The target is a pentapeptide repeat-containing protein from a Poribacteria bacterium, possibly a single domain of it.

Target sequence: MAERPTLEQVTEWVNFERRDELLAADMTGMVMTGAELWGGNLSGLNFRDCVFSGANLFGSDMREADLRGASLVGADLHRTNLRGAIYDDKTQLPPEFPTEDRGLIHERDLPDEEPND

Starting antibody Fv, numbered sequentially along each chain: VH: QVQLVQSGAEVKKPGSSVKVSCKASGGTYGIYYISWVRQAPGQGLEWMGGIITGYGRANYAQKFQGRVTITADESTSTAYMELSSLRSEDTAVYYCARWPLSNHGLVSERGQPSLIWGQGTTVTVSS VL: QSALTQPASVSASPGQSITISCTGTSSEIINLGTASWYQQHPGKAPKLLIFDATYRASGVSHRFSGSKSGNTASLTISGLQAEDEADYYCASDESRLHEVFGTGTKVTVL

Predicted starting complex, target first:
Amino acid sequence: MAERPTLEQVTEWVNFERRDELLAADMTGMVMTGAELWGGNLSGLNFRDCVFSGANLFGSDMREADLRGASLVGADLHRTNLRGAIYDDKTQLPPEFPTEDRGLIHERDLPDEEPND
Amino acid sequence: QVQLVQSGAEVKKPGSSVKVSCKASGGTYGIYYISWVRQAPGQGLEWMGGIITGYGRANYAQKFQGRVTITADESTSTAYMELSSLRSEDTAVYYCARWPLSNHGLVSERGQPSLIWGQGTTVTVSS
Amino acid sequence: QSALTQPASVSASPGQSITISCTGTSSEIINLGTASWYQQHPGKAPKLLIFDATYRASGVSHRFSGSKSGNTASLTISGLQAEDEADYYCASDESRLHEVFGTGTKVTVL
């Protein structure tokens, strides 16, 4: 079972490159207000329903992150790599956010389930 | 209104080191990102590395790994770039730049500081 | 050498529009969705024009616009003026804050 970390733990894990802890944690619904996550490796992480208001994501890697239901309004997204990040109709983005240009994928556009071996 | 003021021009011999300073004048203390970019005569811009202050985390372009050290002193609002084992090819103007802070997403709001560049420091490496 | 290629030069008459391309050689690594554009006059530090592909930096004329299509970022200067004669560089990241500059474009106003 995944444990629910504190924001201080998540911030420390990001800043010290502790990917195993980040991948094992349950961060869904977490309030990230004021989090200093810049330059961090956040790729592939599950941020469903998270609140990034006031968070600093400057220059972070968020490729293939799950952002369904998340709020990114008020986050610093300068130079943030969002290619392949997944969003849905509940995801809150800044006004007129250029999802296609930044490479985000709406969940309705995800490919069909892939066969597993 | 923050300005970045860099140390003065330097003339160096091959094999020596240079340390360029970049001080935020009229600035505030805090966590920010400082990058270092150089430009050899008649050439384009070349990123060398950068530092996230506060955490002291620096990253470096592969080309300069092992020869460059980037540090910051938050108490004096000054960043430093030191390049060792200098060669004639290191003759360039060296710039520091500070990326603007924003806590409102991608909004480039009126009055927000834009990316701020220092004036440049000429380093000449000659025997 | 650079992962971002620009034309070496572009020239046009006052009042015309020009477009400067910036093409990545490794589209899976370079994130042009965060491309920046810089203007540099001789002897001066660069000036940020565009960030995150399409956003104008504070105080930059609306004559400057940025766009991205596929593995190419573009800077368009409309209503070309004499003071637009400068070198222009694109930049983007190969990884988290590992910046790469384009080869540069000299713009000449005829």
């Amino acid at each position: 079972m995944a444990e629910r970390p504190t924001l201080e733990q998540v911030t420390e894990w990001v800043n010290f490159e502790r990917r195993d802890e980040l991948l094992a944690a349950d961060m869904t619904g977490m309030v990230m207000t004021g989090a200093e996550l810049w330059g961090g490796n956040l790729s592939g992480l599950n941020f469903r329903d998270c609140v990034f208001s006031g968070a600093n994501l400057f220059g972070s890697d968020m490729r293939e992150a799950d952002l369904r239901g998340a709020s990114l309004v008020g986050a610093d997204l300068h130079r943030t790599n969002l290619r392949g990040a997944i969003y849905d109709d509940k995801t809150q983005l800044p006004p007129e956010f250029p999802t296609e240009d930044r490479g985000l994928i709406h969940e309705r556009d995800l490919p069909d389930e892939e066969p597993n071996d | 209104q923050v300005q970045l003021v860099q140390s003065g021009a330097e003339v160096k011999k091959p094999g020596s080191s240079v340390k360029v300073s970049c001080k935020a004048s009229g600035g505030t203390y805090g966590i920010y990102y400082i990058s270092w970019v150089r430009q050899a005569p008649g050439q384009g811009l070349e990123w060398m590395g950068g530092i996230i202050t506060g955490y002291g985390r620096a990253n470096y372009a592969q080309k300069f790994q092992g020869r460059v050290t980037i540090t910051a002193d938050e108490s004096t609002s000054t960043a430093y770039m030191e390049l060792s084992s200098l060669r004639s090819e290191d003759t360039a103007v060296y710039y520091c730049a500070r990326w603007p802070l924003s806590n409102h997403g991608l909004v480039s709001e009126r009055g927000q500081p834009s990316l701020i560049w220092g004036q440049g420091t000429t380093v000449t490496v000659s025997s | 050498q650079s992962a971002l290629t620009q034309p070496a030069s572009v020239s046009a008459s006052p009042g015309q529009s020009i477009t400067i391309s910036c093409t990545g050689t490794s589209s899976e690594i370079i994130n042009l969705g965060t491309a920046s554009w810089y203007q540099q006059h001789p002897g001066k530090a660069p000036k940020l024009l565009i960030f995150d592909a399409t956003y104008r930096a504070s105080g930059v004329s609306h004559r400057f616009s940025g766009s991205k299509s596929g593995n190419t970022a573009s800077l368009t200067i409309s209503g070309l003026q004499a003071e637009d004669e400068a070198d222009y560089y694109c930049a983007s990241d190969e990884s988290r804050l590992h910046e790469v500059f384009g080869t540069g474009t000299k713009v000449t106003v005829l």

However plausible they look, the structures and binding effects described here were all computed, and none was measured.

The first step was light L97K, and compared with the starting design it showed a large loss of predicted affinity. Light Leu97, in CDR-L3, had rested against Gly39, Phe58 and Gly59 of the target. An aromatic ring flanked by glycines makes a good seat for a leucine and offers little to a charged amine. The lysine variant could not be placed reliably on the target, so its contacts were unknown, but the likely trouble was a charge pushed into a nonpolar site. The starting design remained the baseline.

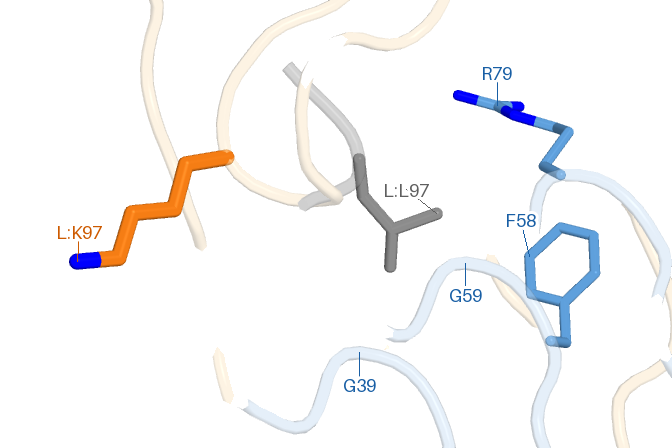
Light L97K laid onto the earlier design's pose near Gly39, Phe58, Gly59 and Arg79, with the old side chain in gray, the new one in orange and target residues in blue. Throughout, dashed lines are the polar contacts of just the one model drawn; only those that persist from model to model count as bonds in the text.

Light T54R was then compared with the baseline, and its predicted binding was better. Light Thr54, in CDR-L2, had only grazed the target's Asp101. The longer arginine formed a salt bridge with that carboxylate and packed against the target's Pro98. Light Lys68, in the framework, also came to lie against Asp101, while heavy Ser102 lost a backbone hydrogen bond to the target's Asp76. The gain probably came from giving an underused acidic residue a positive partner long enough to reach it. This variant became the baseline.

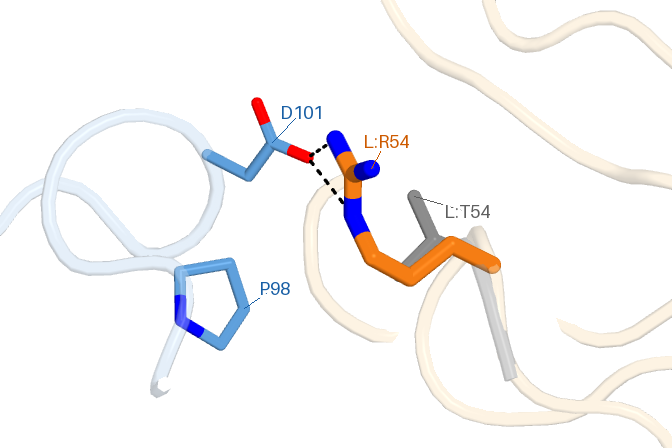
Light T54R with the target's Pro98 and Asp101.

Built on that baseline, heavy Y32E was predicted to be neither a stronger nor a weaker binder. Heavy Tyr32, in CDR-H1, had just brushed the target's Trp38, and the glutamate did the same. Elsewhere, heavy Tyr55 picked up packing against the target's Glu36. Trading a ring for an acid is a big chemical change, so the indifference suggested that this side chain contributed little to the interface. The mutation was not kept.

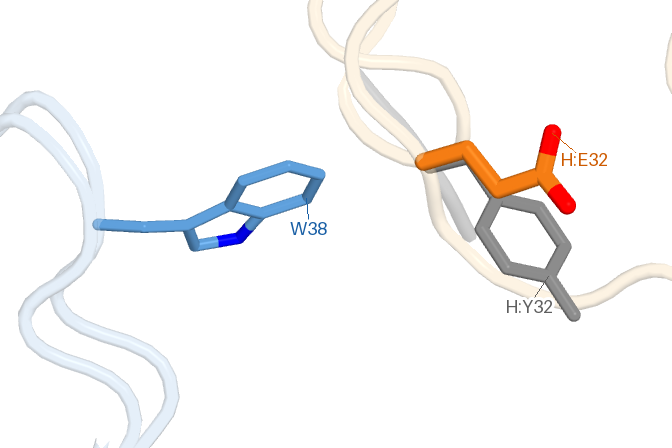
Heavy Y32E beside the target's Trp38.

Modelled binding was preserved under heavy L106V. This CDR-H3 leucine had touched the target's Phe97 in the starting design, but it had no persistent contact in the baseline, and neither did the shorter valine. Around it, heavy Leu101 settled against the target's Phe58, heavy Ser102 regained its bond to Asp76, and light Asp52 stopped packing against the target's His78. These shifts brought no net benefit, and the leucine stayed.

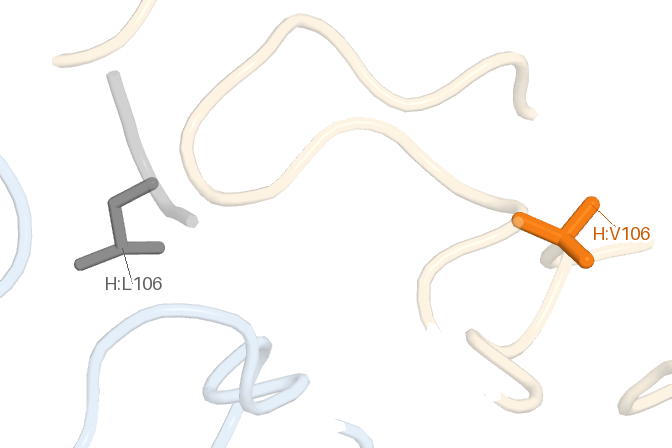
Heavy L106V, with the old binder laid onto the new pose and no target residue close enough to be drawn.

Relative to the baseline, the binder carrying light G33K showed a steep drop in predicted affinity. Light Gly33, in CDR-L1, had been in marginal contact with the target's Asp101 and Arg102. No trustworthy pose emerged for the lysine variant, so any explanation was an inference. Although Asp101 might have seemed a partner for it, the lysine would also have brought a positive charge toward Arg102, and repulsion there could account for the loss. The mutation was dropped.

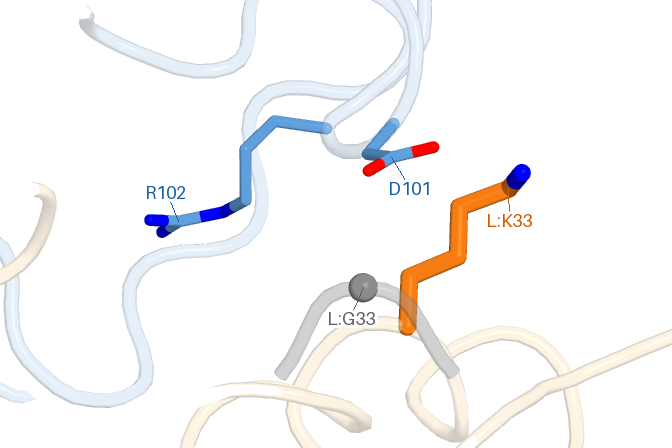
Light G33K near the target's Asp101 and Arg102.

Heavy Y55L was set against the same baseline, and its computed binding was about equivalent. Heavy Tyr55, in CDR-H2, had lain against the target's Asn15, whereas the leucine packed against Trp38. Light Lys68 also lost its contact with Asp101. An aliphatic side chain sits comfortably on an indole ring, so one modest contact had apparently replaced another. The baseline kept its tyrosine.

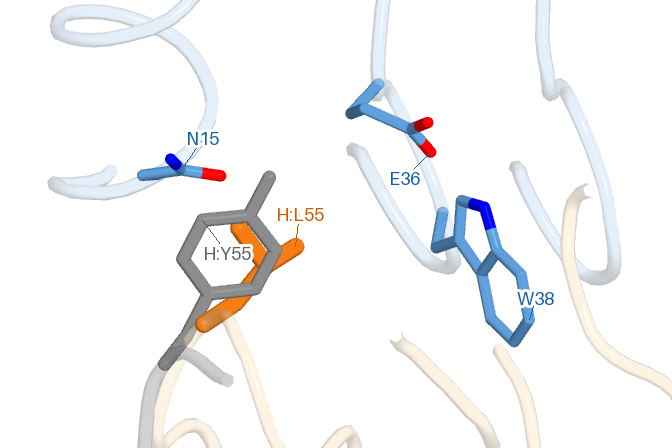
Heavy Y55L with the target's Asn15, Glu36 and Trp38.

The light F51Y variant was expected to bind about as strongly as the baseline. Light Phe51, a framework residue just ahead of CDR-L2, had packed against the target's His78, and the tyrosine ring did likewise. The added hydroxyl found no hydrogen-bond partner on the target, and light Tyr55 slipped off the target's Pro98. With the ring contact unchanged and nothing gained, the mutation was left behind.

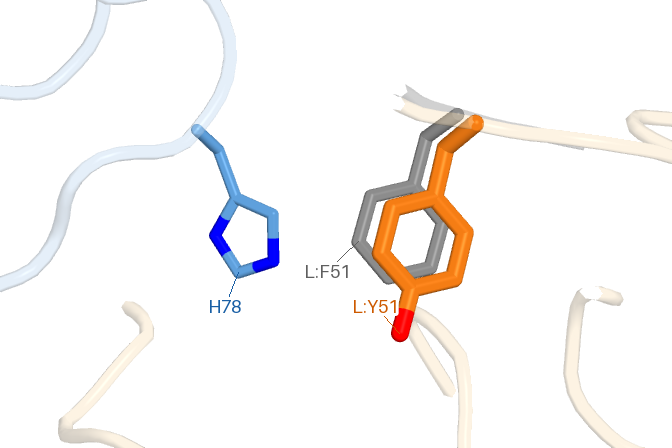
Light F51Y against the target's His78.

Under heavy Y32S, predicted binding held steady. The small serine gave up even the tyrosine's glancing contact with the target's Trp38. Heavy Tyr55 gained packing on Glu36, heavy Leu101 on Phe58, and heavy Ser102 recovered its bond to Asp76. All of these had appeared in earlier neutral steps, so they looked like contacts that came and went without much consequence. Tyrosine, glutamate and serine had now served equally at this position, and the baseline stood.

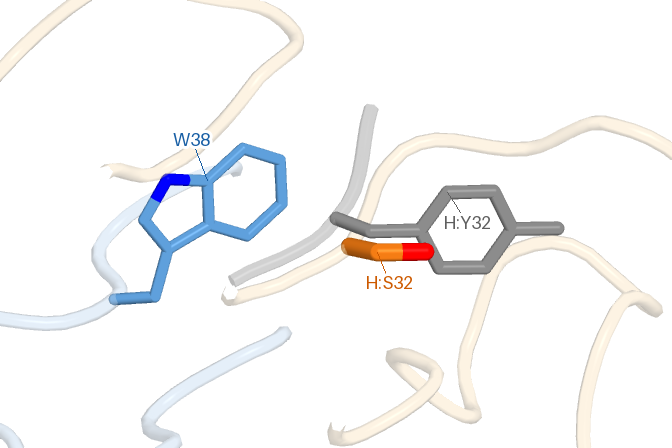
Heavy Y32S beside the target's Trp38.

Compared with the baseline, heavy G105K brought no real change in predicted affinity. Heavy Gly105, in CDR-H3, had made a backbone-to-backbone hydrogen bond with the target's Ala75. The lysine lost that bond and made no lasting contact of its own. Heavy Tyr55 again reached Glu36, and light Tyr55 left Pro98. Since the backbone bond could go at no evident cost, this stretch of the loop was probably not an anchor. The glycine was retained.

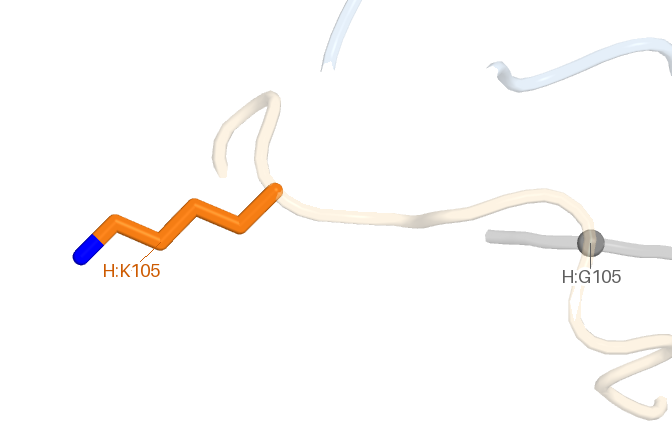
Heavy G105K, with the old binder laid onto the new pose and no target residue near enough to be drawn.

Heavy G111H was assessed next, and its modelled binding matched the baseline's. Neither the glycine nor the histidine at this CDR-H3 position engaged the target consistently, and the only contact lost was that of light Tyr55 with Pro98. The loop seemed to have room for an imidazole but no partner to offer it, and the mutation was not carried forward.

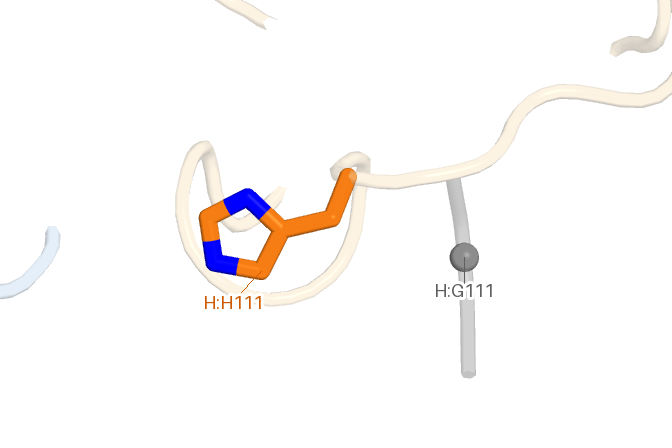
Heavy G111H, with the old binder laid onto the new pose and no target residue within drawing range.

The light F51E variant came out neither stronger nor weaker in the predictions. Where the phenylalanine had packed against the target's His78, the glutamate scarcely reached it and formed no salt bridge. Together with the tyrosine result, this suggested that the ring contact on His78 was tolerated more than needed. Light Phe51 stayed in the baseline.

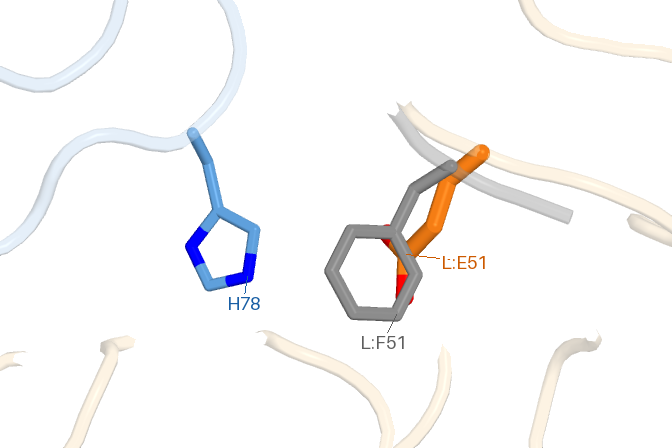
Light F51E near the target's His78.

Predicted binding was severely impaired under heavy Y33S. Heavy Tyr33, in CDR-H1, had spanned the target's Trp38 and Phe58. The serine still touched Trp38 but no longer reached Phe58. Light Glu99 gained packing against the target's Arg79, and light Asn31 lost its packing on the target's Asn81. The most likely cause was the missing ring, since a serine cannot cover the broad aromatic surface that a tyrosine can. The same substitution had been harmless one residue earlier, where the side chain hardly met the target. The baseline was unchanged.

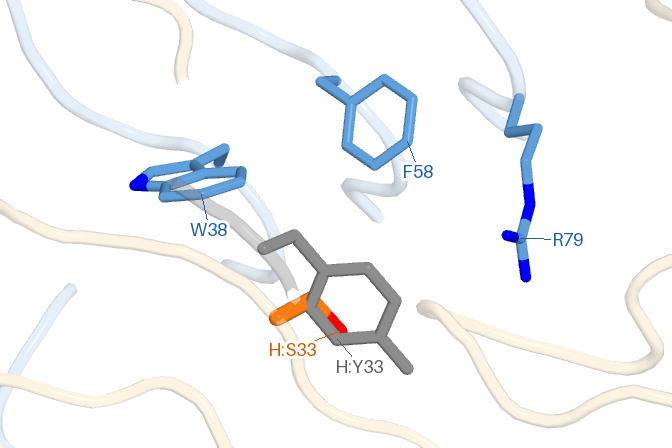
Heavy Y33S with the target's Trp38, Phe58 and Arg79.

In comparison with the baseline, the binder carrying heavy Y55I showed essentially the same computed affinity. Like the leucine before it, the isoleucine exchanged the tyrosine's contact with the target's Asn15 for packing on Trp38, and heavy Leu101 again moved onto Phe58. The position appeared to accept aromatic and branched aliphatic side chains alike, and the mutation was set aside.

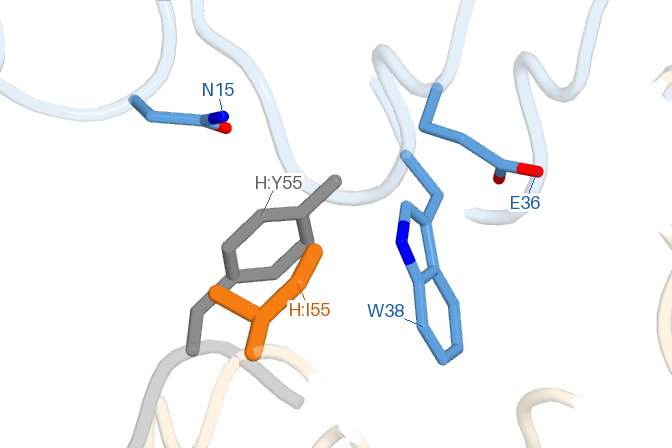
Heavy Y55I with the target's Asn15, Glu36 and Trp38.

Light G33D was compared with the baseline, and its predicted binding was better. Where the glycine had only skimmed the target's Asp101 and Arg102, the aspartate packed against Arg83 and Arg102 and formed a salt bridge with Arg83. Light Lys68 turned its simple packing on Asp101 into a salt bridge and a hydrogen bond to that residue's backbone, although it also came close to the like charge of Arg83. Light Asn31 lost its packing on Asn81, and light Tyr55 its packing on Pro98. Read alongside the lysine result, this implied that the site had room for a side chain and that, next to these arginines, the sign of the charge mattered. The mutation was kept.

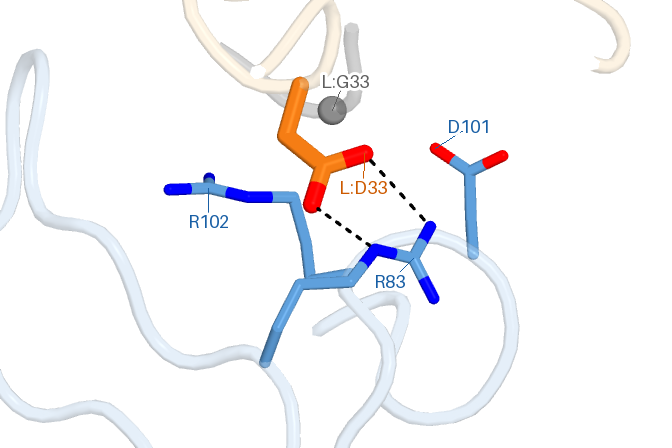
Light G33D with the target's Arg83, Asp101 and Arg102.

The best design of the run was therefore light T54R + G33D, with the heavy chain unchanged. It was predicted to bind better than the starting design, and its interface was modelled with confidence.

Final sequence: VH: QVQLVQSGAEVKKPGSSVKVSCKASGGTYGIYYISWVRQAPGQGLEWMGGIITGYGRANYAQKFQGRVTITADESTSTAYMELSSLRSEDTAVYYCARWPLSNHGLVSERGQPSLIWGQGTTVTVSS VL: QSALTQPASVSASPGQSITISCTGTSSEIINLDTASWYQQHPGKAPKLLIFDARYRASGVSHRFSGSKSGNTASLTISGLQAEDEADYYCASDESRLHEVFGTGTKVTVL

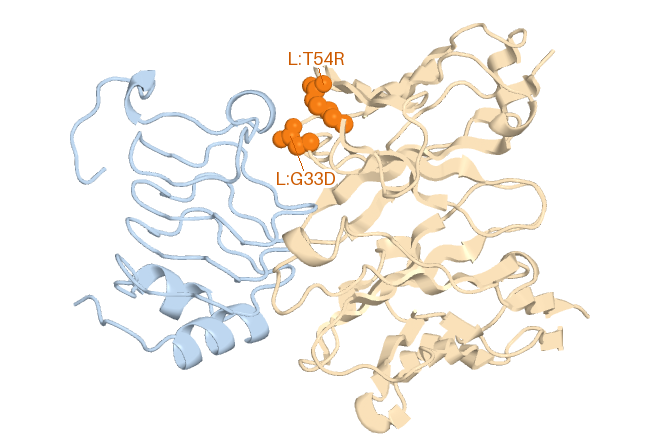
The whole final complex, with the target in pale blue, the binder in pale orange and the side chains that differ from the start as orange spheres.

Taken together, the predictions favored a binder that covered the target's aromatic patch and matched the charges along its edge. The patch around Trp38, Gly39, Phe58 and Gly59 called for a large ring at heavy 33 and a nonpolar side chain at light 97. At the edge, the models preferred a long basic residue at light 54, facing Asp101, and an acidic one at light 33, facing Arg83 and Arg102. The final model also had heavy Trp99 on Phe58 and Arg79, heavy Arg57 bonded to Asn15, and salt bridges from light Asp93 to Arg79 and from light Arg96 to Glu17, though these positions were never mutated.

Heavy 32, 55, 105, 106 and 111 and light 51 accepted the substitutions tried without predicted gain or loss. The changes to avoid, on these predictions, were shrinking heavy Tyr33, putting a charge on the nonpolar seat of light Leu97, and placing a positive residue at light 33 beside the target's arginines.